# Reading a Binding Site: Helix Swaps Against a Leucine-Rich Repeat Protein

Target, leucine rich repeat containing 20 from Sauria (possibly one domain of it): MGSCTDWLSFALPPLPPPAPLCWISSIPPGRGEAAVAALHHGLPRRCVELQRRRAKDQLALAFRSSQSVFLVGRDCMEKKMGEAVARVARKVNETVENKADSLDLADCKLVTFPIALYKVMRHVSEGIHLITLANNELKSVTSKFITTFSQLRELNLEGNCIHRLPEEVRTLLHLRVINLSRNKFSHFPEQLTSLPALETINLEENEIADVPVEKLATMESLQSVNLKSNPVNDEIRVIARPLIKFDLLTSPAAPRV

Starting binder, a 63-residue minibinder: MDREEIKEMLEKLYERSEDDEDMRSDVLFLKYMFENFFNNGDEEPVKDLTKLIKAMYKYFFDD

Co-folded model of the target and the binder:
């Protein structure tokens, strides 16, 4: 739920929830500074005789009944988004102020890692070893994220909408644990097979059928690969058994019909 | 609370980010959330946002 989903042109028919850029998607009313203003008003006067706000701080107006329903839904989404924004600010401030080695941005409604945070965190990013972005709405992880947090030992991306990793993941030489469960991978992210320190891969609840068993078998630090709730081919278990020394967790494909 | 000072910082951040639409979108949203929290009397979110906005401003204008 990006910030702009509640931007649904309150004076105009609501737009479908946009894909937000980070919290903030493309501006729903199509007006820059008006994105903030449009959250409240924008409907024609002839349909609503109650509120007549113009100027910079006045927002959309709506039909009486439509406005009431829309405002209730908007207020709920705006409150939840506000809580997420405040949580991000607090967590980032705490990490920077304390020079912490971890950053916890779980459940923050993020569609991407906010570009401003790279600048705010530039002096502490190499000291961060643990990041969680669990239960957000990320569709991708950028090269910038990986190169900025180059000293990660653990990365939790559970519960997002990710389907691939950037090649720069191969440069995370210290990464020991990666959680990619409940994402949209249809192919095994083979960048992980280049990681010399990687011990744990969690890919539970994805859409992966083929597993690069021979490449995984070469990984000296690997202890566990969780592929439960994936459509892994049955032959993979047979082929992998004599080759691997790590735990390979799989589950049968759900029956059809 | 220095509402007007923070508002001015956000305006300068917006102007400074002319070629970065992602940054501009973030700045506009921070302005909206700051004003919303401020008008609702939500002191803790205002403090948290204020710190973040000042850190962003320092990056662009104090270096």
């Amino acid at each position: 739920m990006g910030s702009c989903t509640d931007w649904l042109s309150f004076a105009l028919p609501p737009l479908p929830p946009p894909a937000p850029l980070c919290w903030i998607s493309s501006i729903p009313p199509g007006r820059g500074e008006a994105a903030v203003a449009a959250l409240h008003h924008g409907l024609p006067r002839r349909c609503v005789e109650l509120q007549r706000r113009r100027a910079k701080d006045q927002l959309a107006l709506a039909f009486r009944s439509s406005q009431s329903v829309f405002l209730v839904g908007r207020d709920c989404m705006e409150k939840k988004m506000g809580e997420a924004v405040a949580r991000v600010a607090r967590k980032v401030n705490e990490t920077v102020e304390n020079k912490a080695d971890s950053l916890d941005l779980a459940d923050c409604k993020l569609v991407t890692f906010p570009i401003a945070l790279y600048k705010v965190m530039r002096h502490v990013s190499e000291g961060i070893h643990l990041i969680t972005l669990a239960n957000n709405e990320l569709k991708s992880v950028t090269s910038k994220f990986i190169t900025t947090f180059s000293q990660l030992r653990e990365l939790n991306l559970e519960g997002n909408c990710i389907h691939r990793l950037p090649e720069e993941v191969r440069t995370l030489l210290h990464l020991r644990v990666i959680n990619l469960s409940r994402n949209k991978f249809s192919h095994f992210p083979e960048q992980l097979t280049s990681l010399p320190a990687l011990e744990t891969i969690n890919l539970e609840e994805n859409e992966i059928a083929d597993v690069p068993v021979e490449k995984l078998a070469t990984m000296e630090s690997l202890q566990s690969v969780n592929l439960k709730s994936n459509p892994v081919n049955d032959e993979i278990r047979v082929i992998a058994r004599p080759l691997i020394k790590f735990d390979l967790l799989t589950s049968p494909a759900a029956p059809r019909v | 609370m220095d509402r007007e000072e923070i508002k001015e910082m956000l305006e300068k951040l917006y102007e400074r980010s002319e070629d970065d639409e992602d940054m501009r979108s973030d700045v506009l949203f921070l302005k909206y959330m700051f004003e919303n929290f401020f008008n609702n009397g939500d002191e803790e979110p205002v403090k948290d946002l204020t710190k973040l906005i000042k850190a962003m401003y320092k990056y662009f204008f104090d270096d």

Leucine-rich repeat proteins commonly use their curved repeats to hold other proteins. The site here combines greasy target residues (Trp23, Val85, Ala86, Ala89, Ile115, Ala116, Val120) with charged ones (Glu78, Arg90, Glu97, Lys119, Arg122).

Two binder helices cover it. On helix 2, Phe29 packs against the target's Trp7, Trp23, Met81 and Val85, while Tyr32 hydrogen-bonds to Glu78. On helix 3, Leu52 rests on Ala89 and Val120, Met56 on Ala116 and Val120, and Lys51 forms a salt bridge with Glu97.

The structures and the outcomes in this document are all computed predictions, not laboratory measurements. Whether any of these designs binds in reality is unknown. Each design is compared with the working design, the best one so far.

## Leu28Arg, Asp48Glu and Leu49Asp

How does the starting design respond when Leu28 on helix 2 becomes Arg, and Asp48 and Leu49 on helix 3 become Glu and Asp?

Result: The triple swap scores far below the starting design, which remains the working design. Before the change, Asp48 packs on the target's Arg90 and its backbone hydrogen-bonds to Asn93. Leu49 only grazes Val85 and Ala89, and Leu28 has no steady contact. Afterwards the model cannot place the binder dependably, so no new contacts can be read. Putting a charge at position 49, beside greasy residues, may contribute, but the three effects cannot be separated.

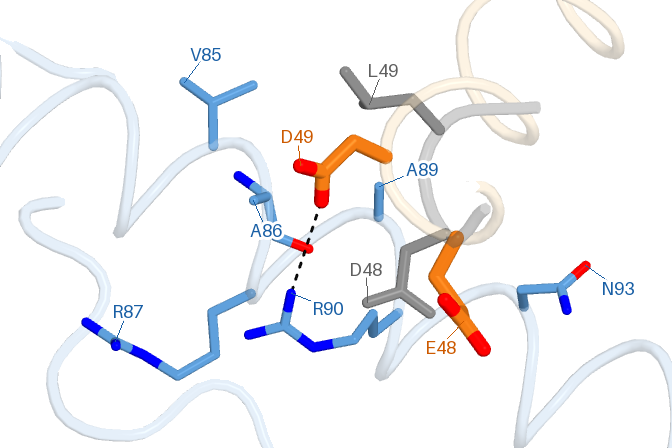
Close-up of Asp48Glu and Leu49Asp, with the old side chains gray, the new ones orange and target residues including Val85, Ala89, Arg90 and Asn93 blue. Here and below, any dashes link polar atoms that lie close in one sampled model; the text goes by what most predictions agree on, which may be fewer bonds.

## Leu52Phe and Ala55Arg

On helix 3, Leu52 becomes Phe and Ala55 becomes Arg. Does the pair help or hurt?

Result: The pair is favored by the calculation, plainly so, and becomes the working design. Leu52 touches the target's Ala89 and Val120; Phe52 also reaches Trp23, Val92, Ala116 and Leu117, and its backbone hydrogen-bonds to Asn93. Ala55 packs only on Val120, whereas Arg55 adds Val96 and a salt bridge with Glu97. A larger greasy ring and a well-matched charge both plausibly help, though their shares are unknown. The pose shifts, and Asp63 loses its salt bridge with Arg122.

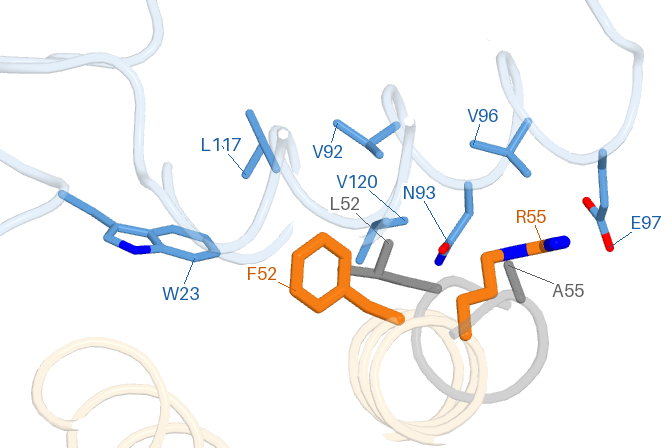
Close-up of Leu52Phe and Ala55Arg with target residues including Trp23, Val92, Glu97, Leu117 and Val120.

## Asp22Glu, Pro45Ile and Met56Val

What follows when Asp22 on helix 2 becomes Glu, while Pro45 and Met56 on helix 3 become Ile and Val?

Result: This design is predicted to impair binding severely, and the working design stands. Yet the contacts look intact. Glu22 still packs on the target's Ile115, and Val56 still meets Val120. Ile45 touches Gly82, Glu83 and Ala86, where Pro45 met Ala86 alone. Lys31 and Met33 even gain Trp7 and Met81. The contacts therefore do not explain the drop.

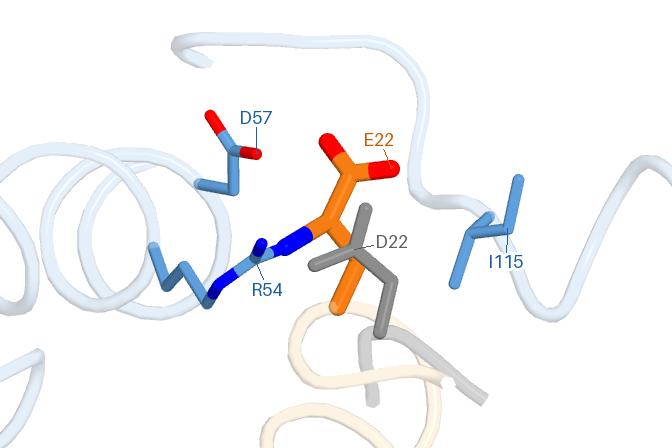
Close-up of Asp22Glu with the target's Arg54, Asp57 and Ile115.

## Asp26Val, Phe52Tyr and Arg55His

Asp26 on helix 2 becomes Val; on helix 3, Phe52 becomes Tyr and Arg55 becomes His. Where does the score go?

Result: Far down, so the working design is kept. Asp26 had hydrogen-bonded to the target's Trp23, and its side chain to the backbone of Ile115 and Ala116. Phe52 had filled the greasy patch around Leu117, and Arg55 had paired with Glu97. The new binder has no trustworthy placement. Valine's side chain cannot hydrogen-bond, which may be part of the loss, but no single swap can be blamed.

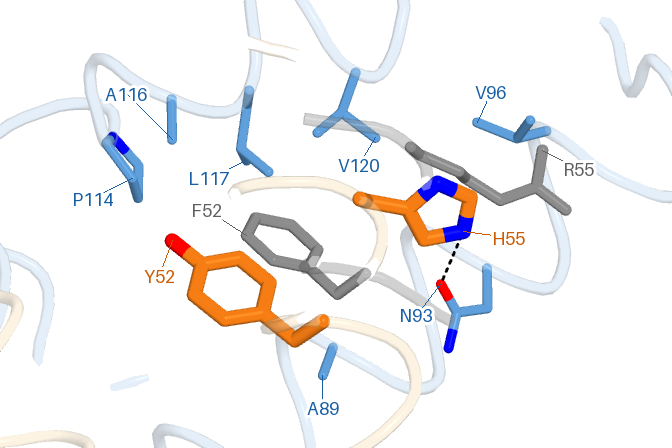
Close-up of Phe52Tyr and Arg55His with target residues including Ala89, Val96, Ala116, Leu117 and Val120.

## Arg24Gln

Does it matter if Arg24, on helix 2, gives up its positive charge and becomes Gln?

Result: Hardly; the score is about level, and the working design is unchanged. Neither Arg24 nor Gln24 has a steady contact with the target. The overall pose shifts, but the missing contact fits a position where this charge counts for little.

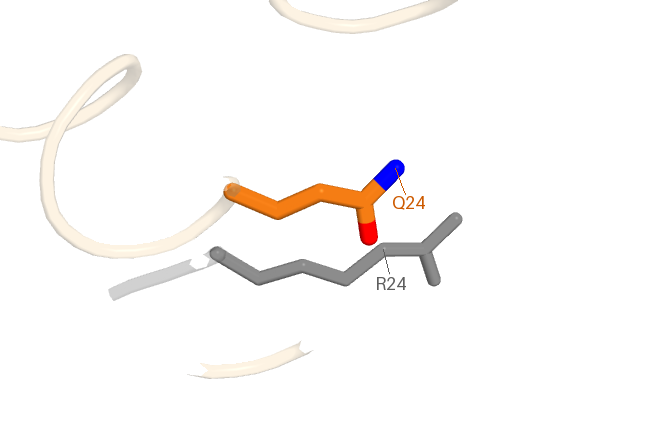
Close-up of Arg24Gln, where no target residue is close enough to be drawn.

## Phe29Tyr

Phe29 lies on helix 2. What does adding a hydroxyl to its ring, making it Tyr, do?

Result: The two designs score about the same, and Phe29 stays. Both side chains pack on the target's Trp23 and Val85, although the pose moves. The likely reason is that the aromatic ring, common to both, supplies most of the contact.

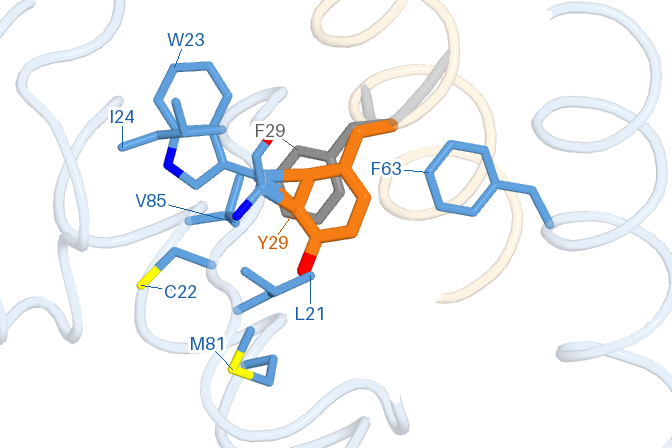
Close-up of Phe29Tyr, the old binder laid onto the new pose, with target residues including Cys22, Trp23, Met81 and Val85.

## Tyr14Phe, Glu35Lys and Asp48Lys

Tyr14 on helix 1 becomes Phe, Glu35 on helix 2 becomes Lys, and Asp48 on helix 3 becomes Lys. Is this design superior or inferior?

Result: It is inferior by the score, by a wide margin, and is not carried forward. Tyr14 and Glu35 had no steady target contact. Asp48 had a salt bridge with the target's Arg90, plus a backbone hydrogen bond to Asn93. The binder's new placement is too uncertain to interpret. Lys48 would bring a positive charge toward positive Arg90, a plausible contributor within an unseparated group.

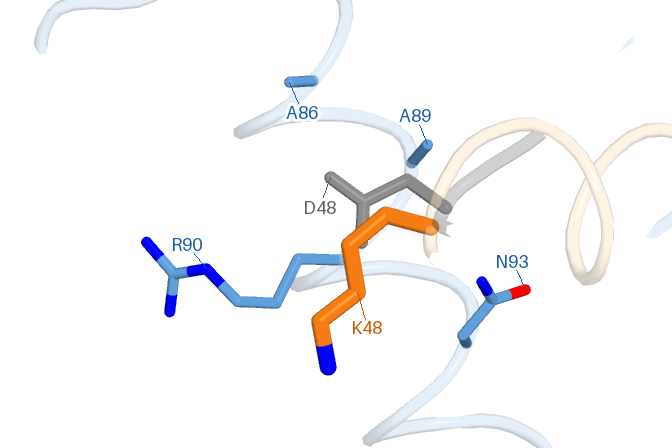
Close-up of Asp48Lys with the target's Ala86, Ala89, Arg90 and Asn93.

## Phe29Lys, Glu35Leu and Phe52Glu

Two aromatic residues become charged, Phe29 to Lys on helix 2 and Phe52 to Glu on helix 3, while Glu35 on helix 2 becomes Leu. What does the calculation say?

Result: It strongly disfavors the combination, and the working design holds. Phe29 had packed on the target's Trp23 and Val85, and Phe52 on a greasy group including Val92, Leu117 and Val120. Glu35 had touched nothing steadily. No reliable pose emerges for the new design. Charges suit such greasy surroundings poorly, a likely but unisolated cause.

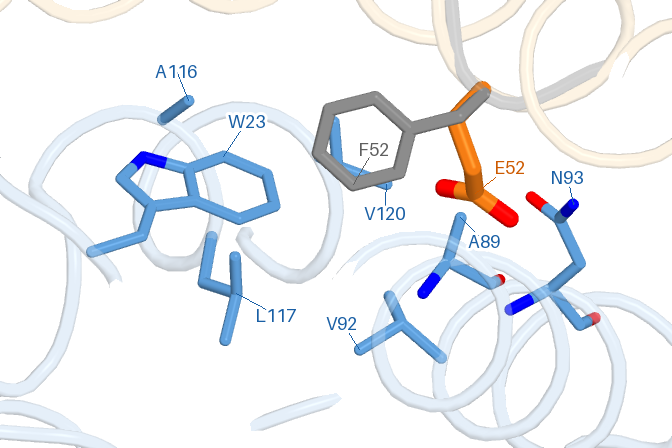
Close-up of Phe52Glu, the variant laid onto the earlier design's pose, with target residues including Trp23, Ala89, Val92, Leu117 and Val120.

## Met56Leu

Position 56, on helix 3, changes from Met to Leu. How does this single swap fare?

Result: It scores far above the working design and replaces it. Met56 packs only on the target's Val120, while Leu56 touches Ala116, Lys119 and Val120. Because nothing else changes in the sequence, the gain belongs to this swap. Leucine's size and shape probably suit the greasy patch better. The pose shifts too, and Phe60 loses its contact with Lys119, evidently an affordable cost in the model.

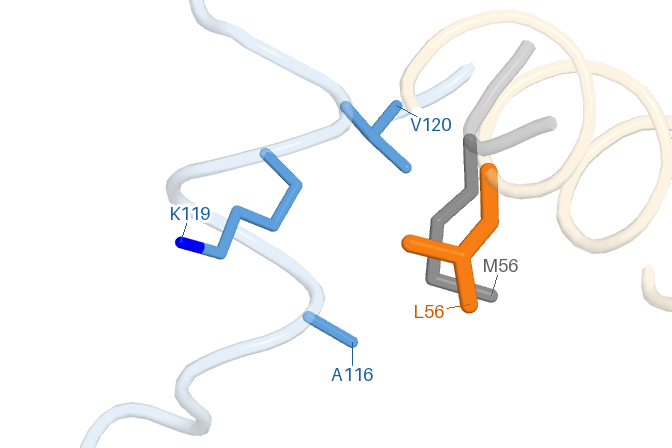
Close-up of Met56Leu with the target's Ala116, Lys119 and Val120.

## Ser25Gly

Ser25 on helix 2 becomes Gly, losing its side chain. Is there an effect?

Result: None worth counting: the scores are about equal, and Ser25 is retained. Serine had merely grazed the target's Leu21, and Gly25 has no steady contact. So little was touching here that its removal plausibly costs little, even with a shifted pose.

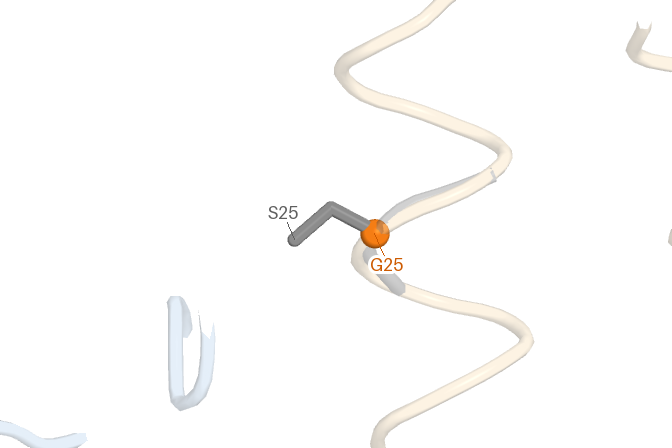
Close-up of Ser25Gly, the old binder laid onto the new pose, where no target residue is close enough to be drawn.

## Ser25Glu

What if the same Ser25 instead becomes Glu, which is longer and negatively charged?

Result: Again the score barely moves, and the working design continues. The slight touch on the target's Leu21 gives way to an equally slight one on Cys22. Elsewhere, Phe60 recovers its packing on Lys119 as the pose shifts. With so little contact either way, the chemistry at position 25 probably matters little.

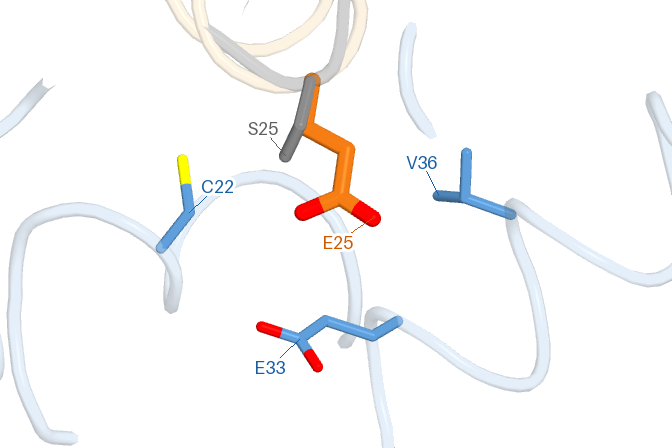
Close-up of Ser25Glu, the old binder laid onto the new pose, with the target's Cys22, Glu33 and Val36.

## Leu30Met, Tyr32Ser and Met33Phe

Three helix 2 residues change: Leu30 to Met, Tyr32 to Ser and Met33 to Phe. Do they shift the balance?

Result: The design comes out about level, so the working design stays. Met33 packs on the target's Val85, and Phe33 reaches Met81 and Gly82 as well. Positions 30 and 32 lack steady contacts before and after. The larger ring touches more of the target, but the contacts do not show why that brings no gain.

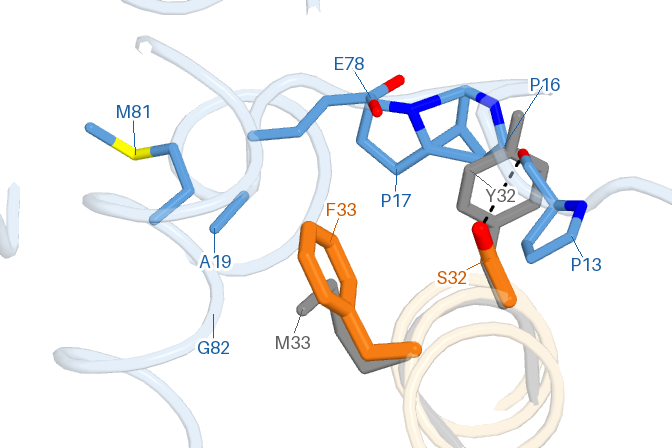
Close-up of Met33Phe and Tyr32Ser, the old binder laid onto the new pose, with target residues including Glu78, Met81 and Gly82.

## Asp22Ile

Asp22, on helix 2, becomes greasy Ile. Is more packing the same as a better score?

Result: Not here: the swap is predicted to impair binding, plainly though not drastically, and Asp22 is kept. Asp22 just brushes the target's Ile115, whereas Ile22 packs on it properly. Phe60 also regains Lys119. Since both changes add contact, the contacts leave the decline unexplained.

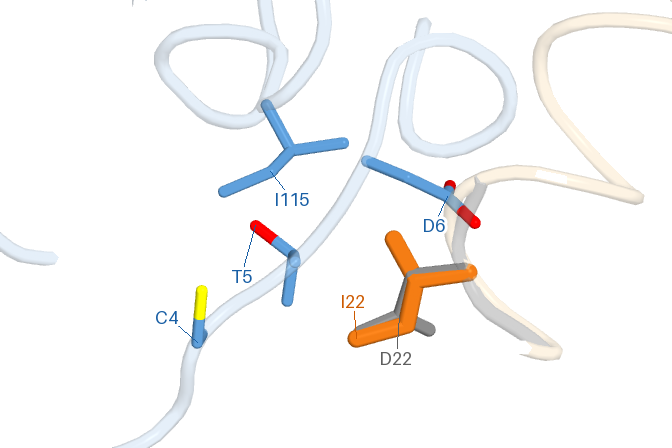
Close-up of Asp22Ile, the old binder laid onto the new pose, with the target's Cys4, Thr5, Asp6 and Ile115.

## Lys31Ile, Phe52Ala and Tyr59Gln

Lys31 on helix 2 becomes Ile, and on helix 3 Phe52 becomes Ala and Tyr59 becomes Gln. How does the design compare?

Result: It falls far below the working design, which survives. Phe52 had packed on the target's Ala89, Val92, Ala116, Leu117 and Val120, and Tyr59 on Lys119 and Arg122. Lys31 had no steady contact. The binder can no longer be positioned with confidence. Both helix 3 swaps remove an aromatic ring, a probable source of loss, but their effects remain mixed.

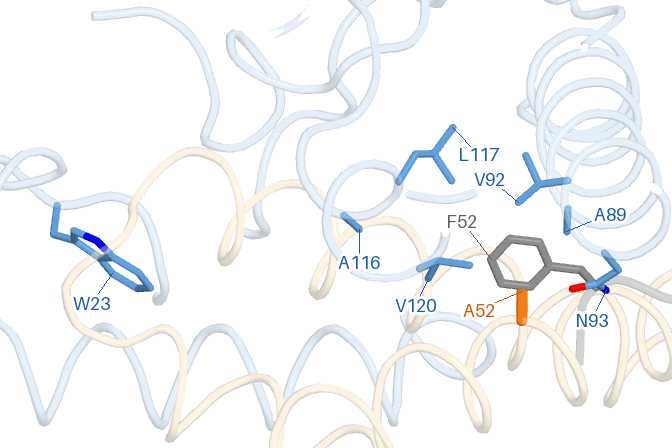
Close-up of Phe52Ala with target residues including Trp23, Ala89, Val92, Leu117 and Val120.

## Arg24Tyr

Arg24 on helix 2 now becomes Tyr. Does an aromatic ring find a use there?

Result: The calculation disfavors it, plainly, and Arg24 remains. The original residue has no steady contact, while Tyr24 only skims the target's Arg54 and Lys56. The pose shifts, but these contacts do not account for the lower score.

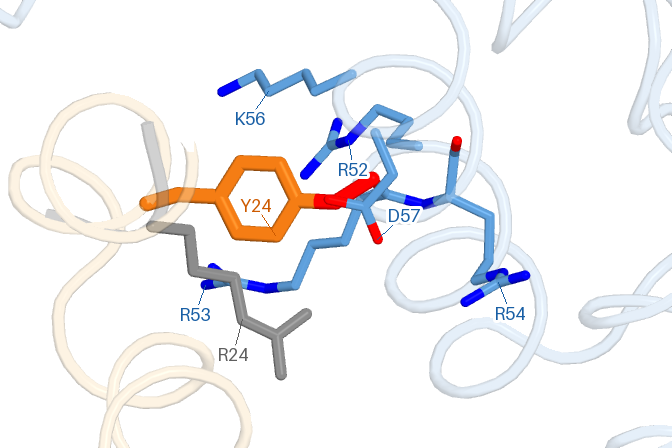
Close-up of Arg24Tyr, the old binder laid onto the new pose, with target residues including Arg53, Arg54 and Lys56.

## Lys31Tyr

At position 31 on helix 2, what does exchanging a charged Lys for an aromatic Tyr do?

Result: Essentially nothing to the score, and the working design is unchanged. Neither side chain holds a steady contact with the target, although the pose shifts. A position without firm contacts would be expected to tolerate such a change.

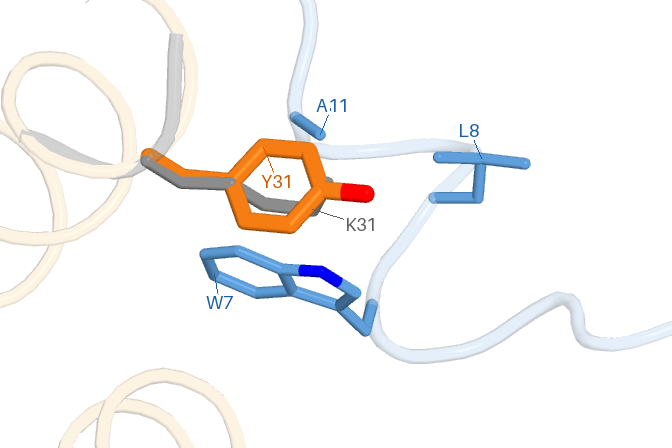
Close-up of Lys31Tyr, the old binder laid onto the new pose, with the target's Trp7, Leu8 and Ala11.

## Met33Tyr, Arg55Met and Tyr59Met

Met33 on helix 2 becomes Tyr, while Arg55 and Tyr59 on helix 3 both become Met. What is the joint effect?

Result: The trio is predicted to improve binding, a plain gain, and becomes the working design. Tyr33 packs on the target's Glu78, Met81, Gly82 and Val85, where Met33 had only Val85. Met55 gives up the salt bridge with Glu97 but packs on Asn93, Val96 and Val120. Met59 keeps Lys119 and Arg122, adds His123, and its backbone hydrogen-bonds to Arg122. Broader packing may outweigh the lost charge pair, though no swap earns the credit alone.

Elsewhere, Tyr32 gains Glu78 and Asp63 regains its salt bridge with Arg122, while Met23 loses Lys119 and Pro45 loses Ala86.

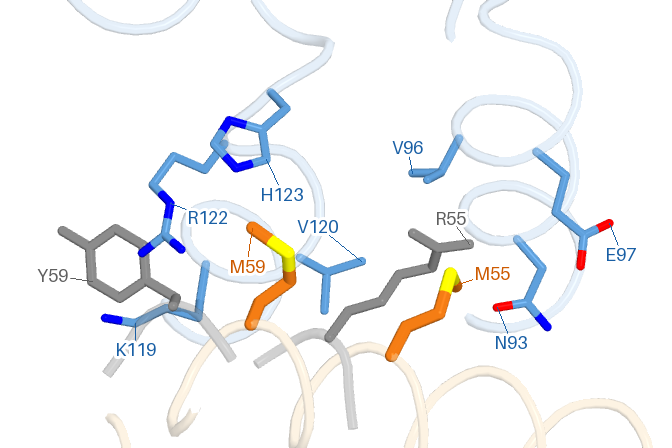
Close-up of Arg55Met and Tyr59Met with target residues including Val96, Glu97, Lys119, Arg122 and His123.

## Glu21Val, Asn36Asp and Phe52Ala

Glu21 and Asn36 on helix 2 become Val and Asp, and Phe52 on helix 3 becomes Ala. Which design comes out ahead?

Result: The working design, by a large margin. Ala52 keeps only the target's Ala89, losing Val92, Ala116, Leu117 and Val120. Asn36 had grazed Glu78, and Asp36 does not; Glu21 and Val21 both lack steady contact. Met59's backbone also loses its hydrogen bond to Arg122, while Met55 gains Glu97. The small Ala52 side chain probably leaves the greasy patch underfilled, but the other swaps may contribute.

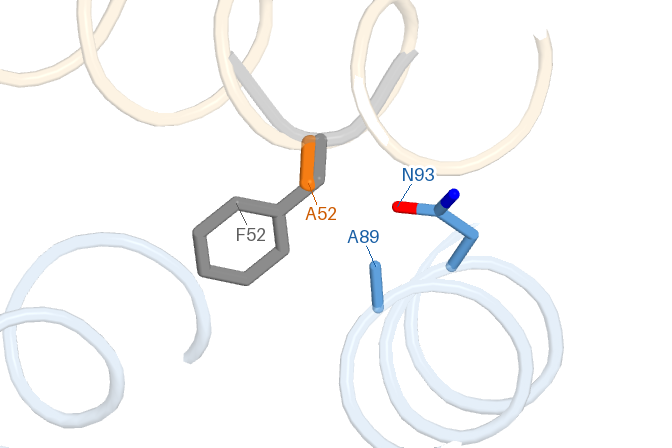
Close-up of Phe52Ala, the old binder laid onto the new pose, with the target's Ala89 and Asn93.

## The overall best design

Best design: MDREEIKEMLEKLYERSEDDEDMRSDVLFLKYYFENFFNNGDEEPVKDLTKFIKMLYKMFFDD

The best design carries Met33Tyr, Leu52Phe, Ala55Met, Met56Leu and Tyr59Met, and scores far above the start. Its modelled interface is confident.

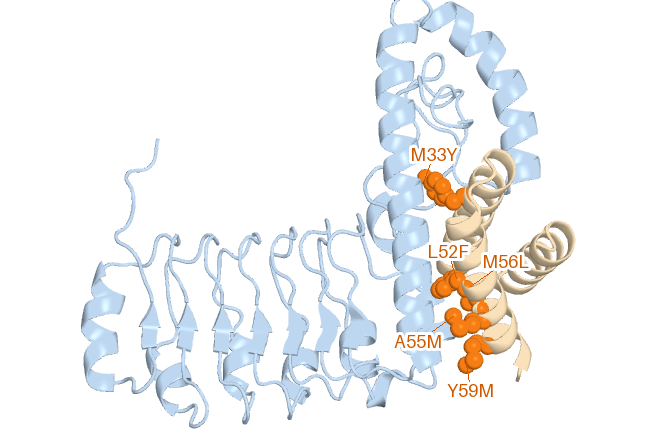
The whole final complex, with the target pale blue, the binder pale orange and the side chains that differ from the start shown as orange spheres.

## What this target wants from a binder

The predictions favor a greasy helix 3 face. Position 56 gives the clearest lesson: Leu beats Met when changed alone. Position 52 favors Phe; Tyr, Glu and Ala all appear in designs that score far lower, though always beside other swaps. Met at 55 and 59 belongs to a successful group, as does Tyr at 33. Arg55 also appears in an improved design, so position 55 can apparently use either charge pairing or packing.

Polar contacts frame this core. Keeping Asp26, which hydrogen-bonds to the backbone of the target's Ile115 and Ala116, and Asp48, which pairs with Arg90, looks prudent, although their replacements were never tested alone. Lys51 and Asp63 form salt bridges with Glu97 and Arg122 in the best model, but were never varied.

The predictions advise against Ile at 22 and Tyr at 24, and urge caution about charges at 49 or 52. Positions 25 and 31 look more forgiving, and position 29 accepts Phe or Tyr. Above all, extra contact is no guarantee: Ile22 packs more and scores worse.